Engineer: The target is a HAD family hydrolase from Halobacteria: MSIRIDDHDAIVYDLDGTLVRLAVNWKAAAEEATAAFAEAGVDADADLWSLLETAPEHGLADELESILAAHERRGAKRSIRLPLADRLPHRDRPVGVCSLNAESACRLALDRHDLSAHVGVVVGRDSVATHKPDPTPLLATVDRLGADPERTLFVGDSERDALTAERAGVAFAWADAVADSVPAER

The starting nanobody, numbered sequentially along its chain, is: QVQLVESGGGSVQPGESLRLSCQASGRTFGDLAMAWYRQAPGKQRELVARISIVGLIDYGDSAWGRFTISRDNTRNTVYLQMTSLNVEDTAVYYCNGKDGLGFPPSLDKDYWGRGTQVTVSS

Computed backbone of the complex, before any changes:
């Protein structure tokens, strides 16, 4: 019935919506990002995905990343722990994080919730050249863990994560399905 | 916007089969994760089956081994094939679609059908 963590050599997790809930003010982030585009003479919609996609051709990639990372770091400092965070495997297999959030925000959230010791590799939005659902961020995570994609499980909460795993040749499980699995008591 | 219309419900005897369909209109069906939920009188709505945009399937406990979800993106339709029906399967069955490829990956946009009644009685 369910995918089991024990069937894999390494586990990679998404962060926001999977291990924690970041408290990011996305309206404020979108407003600040749109204003930065307007200052550069670019009239763009306040859709953050569209801004991420178009920023490089306008020379705004670094500025957009700086804006988003700052908002995400503030959101990380106010983040809440989700139930799956209590279920991270301990010492018997490598654990990584592969997230669309800035790497610095991912690390702050992990620190806030005492998860950093469980996570050996963090790949954030700015850690590699492409973004989920491109498979490269997940494959980089798996490679840095020293693991085999065919023996790795990616756990996430979004369709973007499922598509990333498919493209990477990595097994996928929904965060709520893993969290609802009943382990041996204790 | 997306409209979801279920069909194929009805009354059957225990042990019989039904096939539910849910046709989507509006935005791109291929970008939606699709699911079937059900709600029996006096009970909470429960997941029956879901199918991701890439074809990954997850079944609720009540559906395991008896029901099959599938999708046809060329017809904008998701199906639920139900076999070995019993009285406990009597419920209103709802089609659900989720748009989860956006950024930020925060709140899901859910679309719900009006539901179709399935009644299993001898």
């Amino acid at each position: 019935m369910s995918i089991r963590i024990d069937d894999h050599d390494a586990i990679v997790y998404d962060l926001d919506g999977t291990l924690v809930r970041l408290a990011v003010n996305w309206k404020a982030a979108a407003e600040e990002a749109t204003a930065a585009f307007a200052e550069a003479g670019v009239d763009a919609d306040a859709d953050l995905w569209s801004l991420l996609e178009t920023a490089p051709e306008h020379g705004l990639a670094d500025e957009l990343e700086s804006i988003l990372a700052a908002h995400e770091r503030r959101g990380a400092k106010r983040s809440i722990r989700l139930p799956l965070a209590d279920r991270l495997p301990h010492r018997d297999r490598p654990v990584g994080v592969c997230s669309l959030n800035a790497e610095s925000a991912c690390r702050l959230a992990l620190d806030r919730h005492d998860l950093s010791a469980h996570v050996g590799v963090v790949v954030g939005r700015d850690s590699v050249a492409t973004h989920k659902p491109d498979p490269t961020p997940l494959l980089a995570t798996v490679d840095r863990l020293g693991a085999d994609p065919e023996r790795t499980l990616f756990v996430g909460d979004s369709e973007r994560d499922a598509l990333t795993a498919e493209r990477a040749g990595v097994a996928f499980a929904w965060a709520d399905a893993v969290a609802d699995s009943v382990p041996a008591e204790r | 916007q997306v409209q979801l219309v279920e069909s194929g419900g009805g009354s059957v005897q225990p042990g019989e089969s039904l096939r539910l369909s849910c046709q989507a209109s509006g935005r791109t069906f291929g970008d939606l994760a699709m699911a079937w939920y059900r709600q029996a009188p006096g009970k909470q709505r429960e997941l029956v089956a879901r199918i991701s945009i890439v074809g990954l399937i997850d079944y609720g406990d009540s559906a395991w081994g008896r029901f099959t979800i599938s999708r046809d993106n060329t017809r904008n339709t998701v199906y639920l094939q139900m076999t070995s029906l019993n009285v406990e399967d009597t419920a209103v069955y709802y089609c659900n679609g989720k748009d989860g490829l956006g950024f930020p990956p925060s709140l899901d946009k859910d679309y719900w059908g009006r539901g179709t009644q399935v009644t299993v009685s001898s």

Analyst: Every structure and outcome here is a computed prediction, untested by experiment.

Engineer: Does F103L+P104G make this nanobody a better binder?

Analyst: No, it is predicted to be a worse one. In the starting design, our baseline, the CDR3 residue F103 nestles among the target's W26, L48, W49, L52 and L100, and P104 leans on W26. The variant has no reliable placement. Losing an aromatic ring and loosening the loop could both hurt, but this pairing can't separate them.

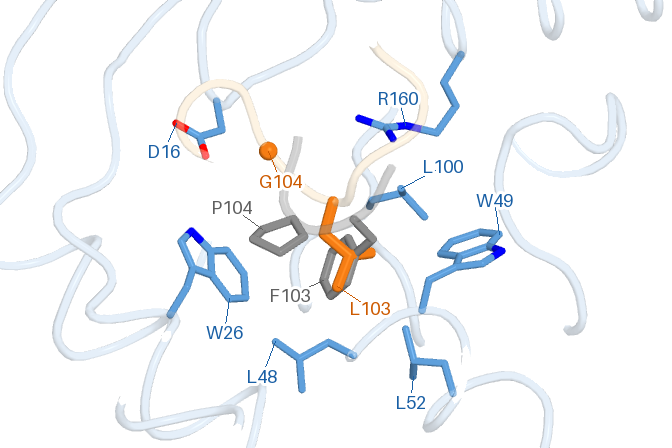
F103L+P104G near the target's W26, L48, W49, L52 and L100, with old side chains gray, new ones orange and target residues blue. In every panel, a dashed line is a polar contact in that particular model; some don't hold up in repeat predictions, and the text doesn't count them.

Engineer: Give me a call on L101G: keep, cut, or indifferent?

Analyst: Cut; predicted binding worsens. L101 in CDR3 lies against the target's R160 and hydrogen-bonds to it through its own backbone. With glycine, the binding position becomes uncertain. Glycine could still form that bond, so the likelier cost is the missing side chain or a floppier loop.

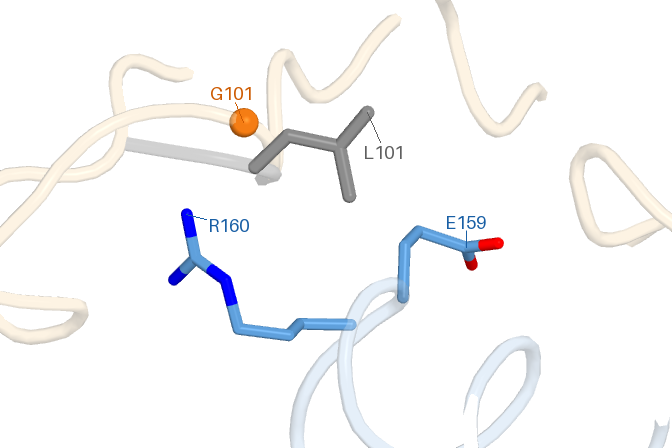
L101G beside the target's E159 and R160.

Engineer: With F103L alone, does the binder become less sticky toward the target?

Analyst: Yes, less sticky in the prediction, and again without a dependable placement. This swap hurts even with P104 intact. Leucine is hydrophobic too, so the target's tryptophan and leucine pocket seems to favor the size and flat face of phenylalanine.

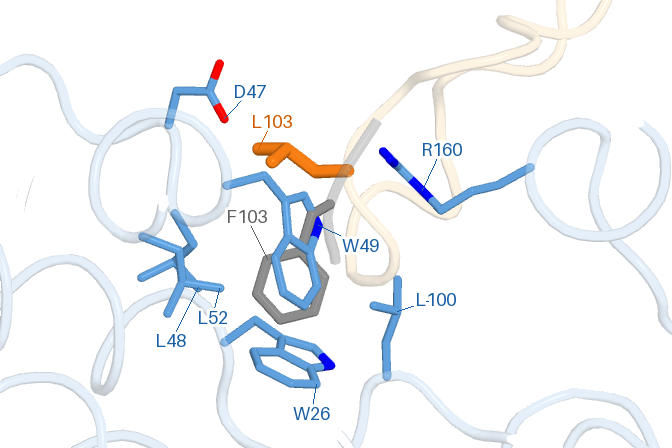
F103L among the target's W26, L48, W49, L52 and L100.

Engineer: How does binding shift, if at all, with A33N+I53L?

Analyst: Predicted binding shifts downward. A33 in CDR1 touches the target's E159, while I53 in CDR2 bonds to E159 through its backbone and rests against L163. The variant's position is unresolved. A larger residue at 33 or altered branching at 53 might disturb the fit, but neither can be singled out.

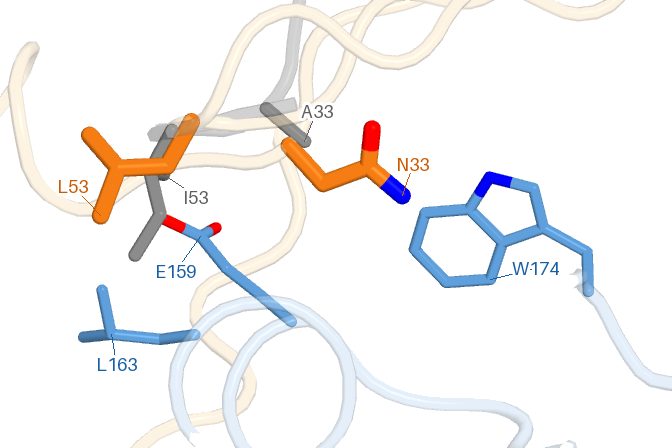
A33N+I53L near the target's E159, L163 and W174.

Engineer: What's the binding verdict on R50I?

Analyst: Favorable: much stronger predicted binding, making this the new baseline. R50 in CDR2 lies against the target's W174 and forms a salt bridge with D176. Isoleucine keeps the W174 contact and gives up the bridge, and the binder shifts. Framework residues Y37 and L47 now reach D176, Y37 with a hydrogen bond, while A33 leaves the target's E159 and L56 leaves its F172. A compact nonpolar side chain probably suits the tryptophan and lets the framework approach, outweighing the lost charge pair.

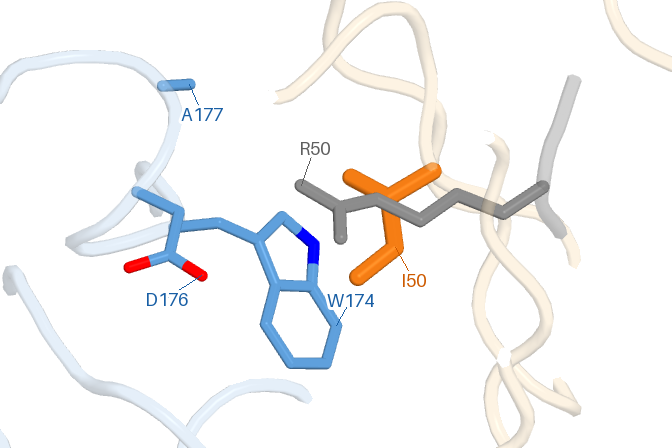
R50I beside the target's W174, D176 and A177.

Engineer: Does I53T+L101M improve the binder?

Analyst: Yes, the prediction says so, and both swaps join the baseline. In the shifted arrangement, I53 touches the target's E159 and bonds to it through the backbone. Threonine keeps that and adds a hydrogen bond, as a hydroxyl can beside a carboxylate. M101 retains leucine's contacts with the target's E159 and R160 and reaches P133, though the backbone bond to W49 goes. Either swap, or both, could account for the gain.

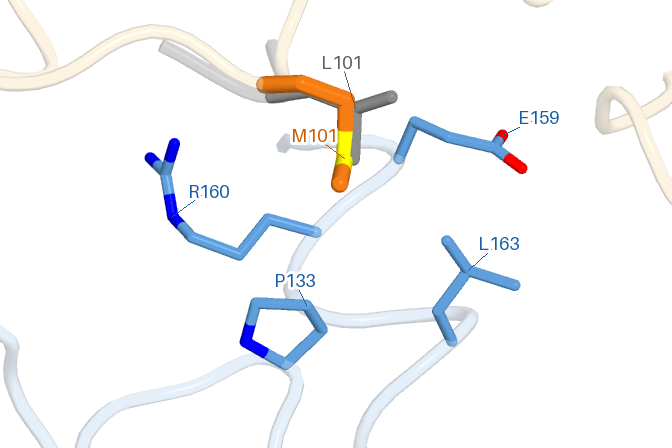
L101M near the target's P133, E159, R160 and L163.

Engineer: Your call on D58L: keep, cut, or indifferent?

Analyst: Cut; predicted binding worsens sharply. D58 in CDR2 forms a salt bridge with the target's R4, hydrogen-bonds to the backbone of W174, and touches W174 and A177. The leucine variant finds no trustworthy position. Its side chain can make neither polar interaction, and a greasy group likely sits poorly against that exposed backbone.

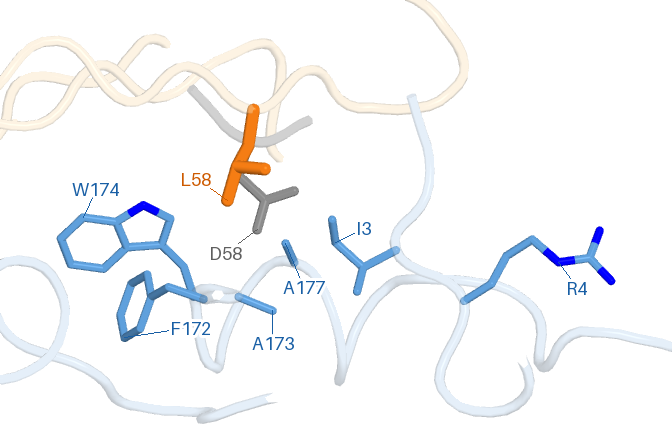
D58L near the target's R4, W174 and A177.

Engineer: With S52R+S106G, does the binder become less sticky?

Analyst: Yes, it is predicted to be far less sticky. S52 in CDR2 only grazes the target's E159 and W174, and S106 in CDR3 hydrogen-bonds to the target's W26. No clear binding arrangement remains. Arginine may be too large for its spot, and glycine removes a hydroxyl, so either could be responsible.

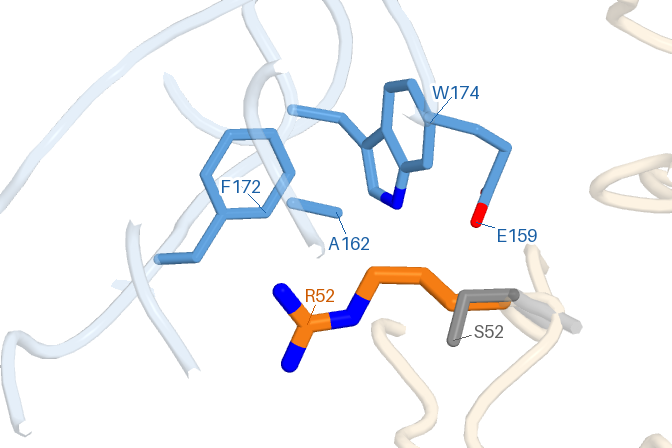
S52R near the target's E159, A162, F172 and W174.

Engineer: Could you tell me how binding shifts with G102L?

Analyst: It shifts downward in the prediction. This CDR3 position makes a backbone hydrogen bond to the target's R160 with either residue, so the contacts don't explain the drop. Perhaps the loop prefers a shape that glycine adopts more easily.

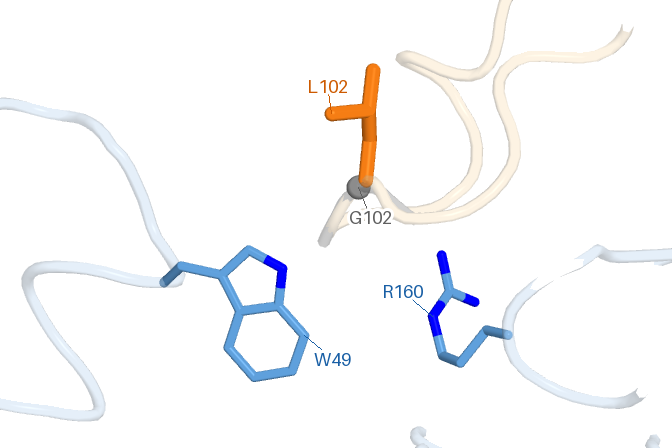
G102L near the target's W49 and R160.

Engineer: What's the verdict on V54W?

Analyst: Indifferent: no real change in predicted binding, so valine stays. V54 in CDR2 touches the target's E166, whereas tryptophan lies along E159, A162 and L163. The binder's Q44 gains a hydrogen bond to the target's S181, but A33 loses touch with the target's W174, and L56 with its A162. There is room for bulk here, yet gains and losses appear to cancel.

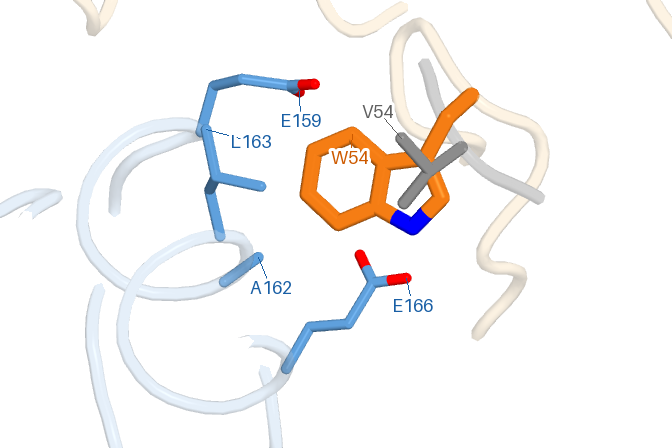
V54W beside the target's E159, A162, L163 and E166.

Engineer: Does I50M+K98S make it a better binder?

Analyst: No, a much worse one by prediction. I50 rests against the target's W174, which K98 in CDR3 just brushes. The variant can't be placed with confidence. Flexible methionine may fit the ring less well than branched isoleucine, but the lysine could matter more than its light contact suggests.

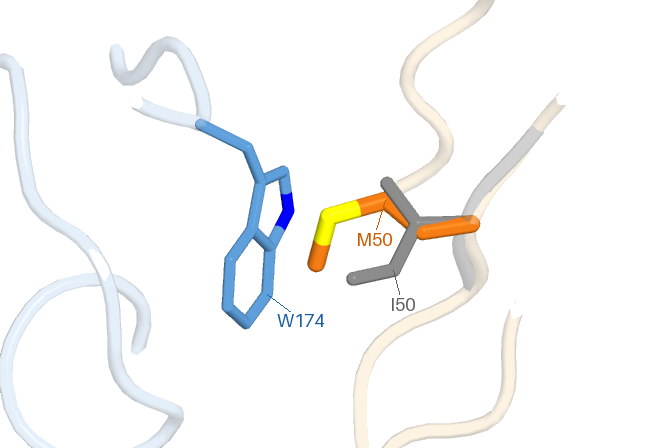
I50M beside the target's W174, with the variant laid onto the earlier design's pose.

Engineer: Give me a call on A33T+D58S: keep, cut, or indifferent?

Analyst: Keep; predicted binding improves, and this becomes the baseline. T33 preserves alanine's contact with the target's W174 and adds a hydrogen bond to E159. S58 gives up the target's R4 and A177 but still touches W174 and bonds to its backbone. In CDR3, F103, P105 and S106 gain contact with the target's W26, while F103 leaves L48, and G100 and G102 lose backbone bonds to R160.

Neither swap can take sole credit. Still, the R4 salt bridge is dispensable in this pairing, which suggests that leucine's trouble at 58 was its shape or the missing hydrogen bond.

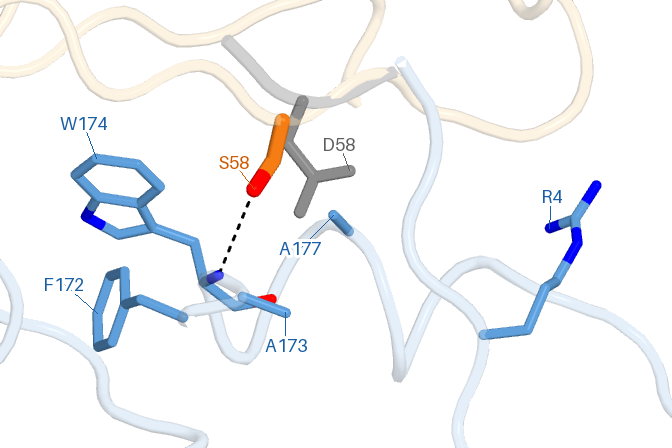
D58S near the target's R4, W174 and A177.

Engineer: With I50E+S52G, does the binder become less sticky?

Analyst: Yes, far less sticky in the prediction, with no settled placement. I50 contacts the target's W174, and S52 skims E159, A162 and W174. Glutamate would put a negative charge against a ring in an already acidic region, a plausible cost, though glycine may also loosen CDR2.

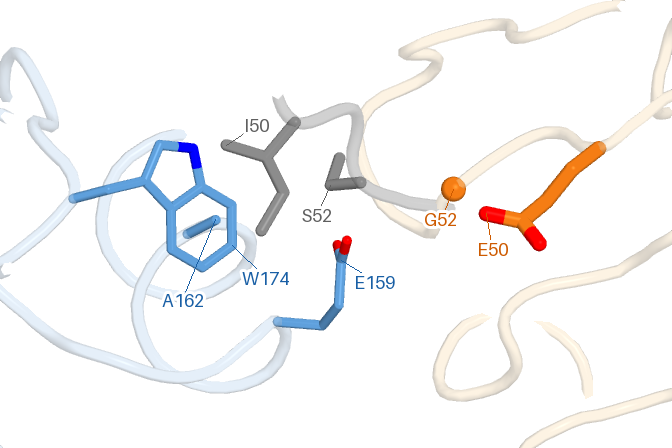
I50E+S52G near the target's E159, A162 and W174.

Engineer: How does binding shift, if at all, with S52H+S106M?

Analyst: Predicted binding shifts steeply downward. S52 lightly meets the target's E159, A162 and W174, and S106 now rests against W26. Both replacements are larger, and the variant's position is uncertain. As with arginine, crowding at 52 is plausible, but every swap there comes with another, so it remains unproven.

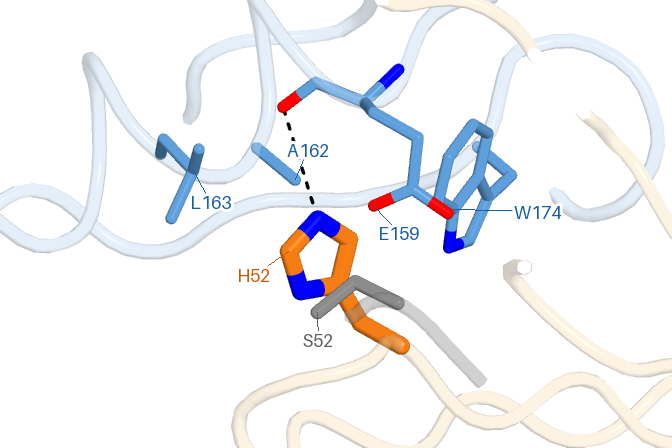
S52H near the target's E159, A162, L163 and W174.

Engineer: What's the binding verdict on L56A+P105L?

Analyst: Unfavorable: much weaker predicted binding. L56 in CDR2 touches the target's A162; alanine loses that and makes a backbone bond to W174. P105 lies against the target's W26, whereas leucine only brushes R160, and S106 leaves W26 too. G102 regains its bond to R160 and F103 reaches the target's L48 and W49, evidently without compensating. Lost packing at either site, or the loss of proline's rigidity, could explain it.

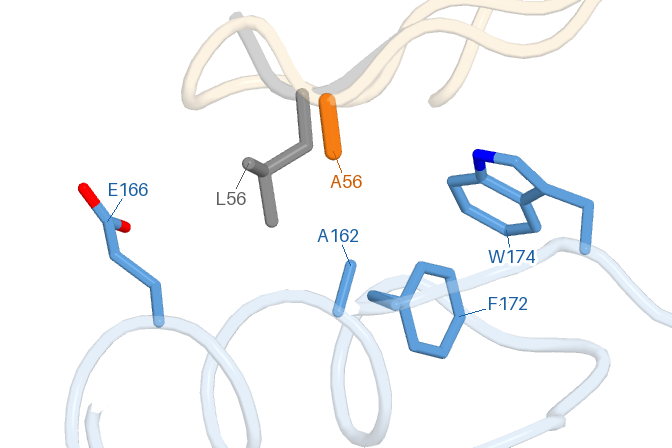
L56A near the target's A162, E166, F172 and W174.

Engineer: Does I50T+F103Y make this a better binder?

Analyst: No, it is predicted to be far worse, with no convincing placement. I50 sits against the target's W174, and F103 against W26, L52 and L100. Each swap brings a hydroxyl into a largely nonpolar contact, which may be costly without a bonding partner. Their separate effects are unknown.

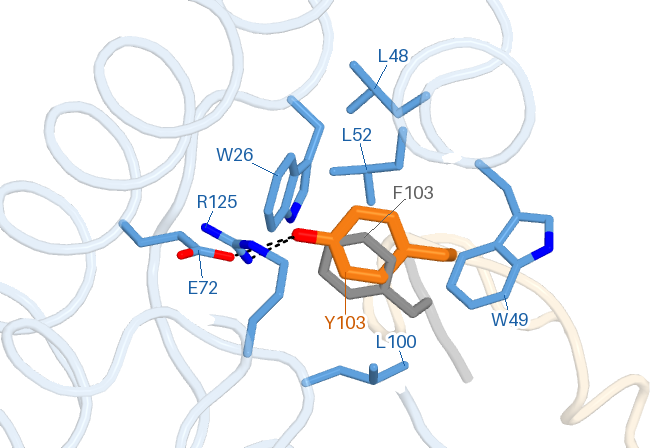
F103Y near the target's W26, L48, W49, L52, E72, L100 and R125.

Engineer: Which design comes out best overall?

Analyst: The one carrying A33T+R50I+I53T+D58S+L101M, with a confidently modelled interface and far better predicted binding than the start: QVQLVESGGGSVQPGESLRLSCQASGRTFGDLTMAWYRQAPGKQRELVAIISTVGLISYGDSAWGRFTISRDNTRNTVYLQMTSLNVEDTAVYYCNGKDGMGFPPSLDKDYWGRGTQVTVSS

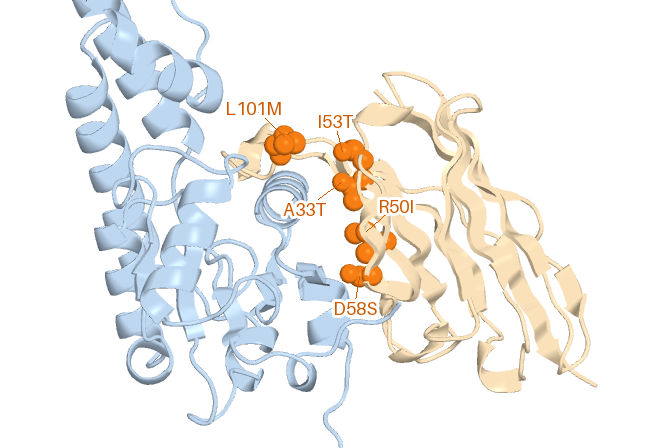
The final complex, with the target pale blue, the binder pale orange and the side chains that differ from the start as orange spheres.

Engineer: So what does this target want from a binder?

Analyst: Around the target's W174, the predictions favor compact, nonpolar isoleucine at binder position 50, with framework Y37 and L47 meeting D176. They favor a small polar residue at 58 that can bond to the W174 backbone. At the target's E159, they favor threonines at 33 and 53 as hydrogen-bond donors, though each arrives alongside another swap.

In CDR3, they favor a long hydrophobic side chain at 101 against the target's R160, glycine at 102, and phenylalanine at 103 in the pocket of the target's W26, L52 and L100. The binder's P104, P105 and S106 also line W26. L56 covers the target's A162, and neighboring position 54 accepts valine or tryptophan.

The clearest things to avoid are arginine at 50, glycine at 101, and leucine at 58, 102 or 103. On evidence from paired swaps only, the predictions also discourage methionine, glutamate or threonine at 50, replacing S52 or the CDR3 prolines, shrinking L56, and tyrosine at 103.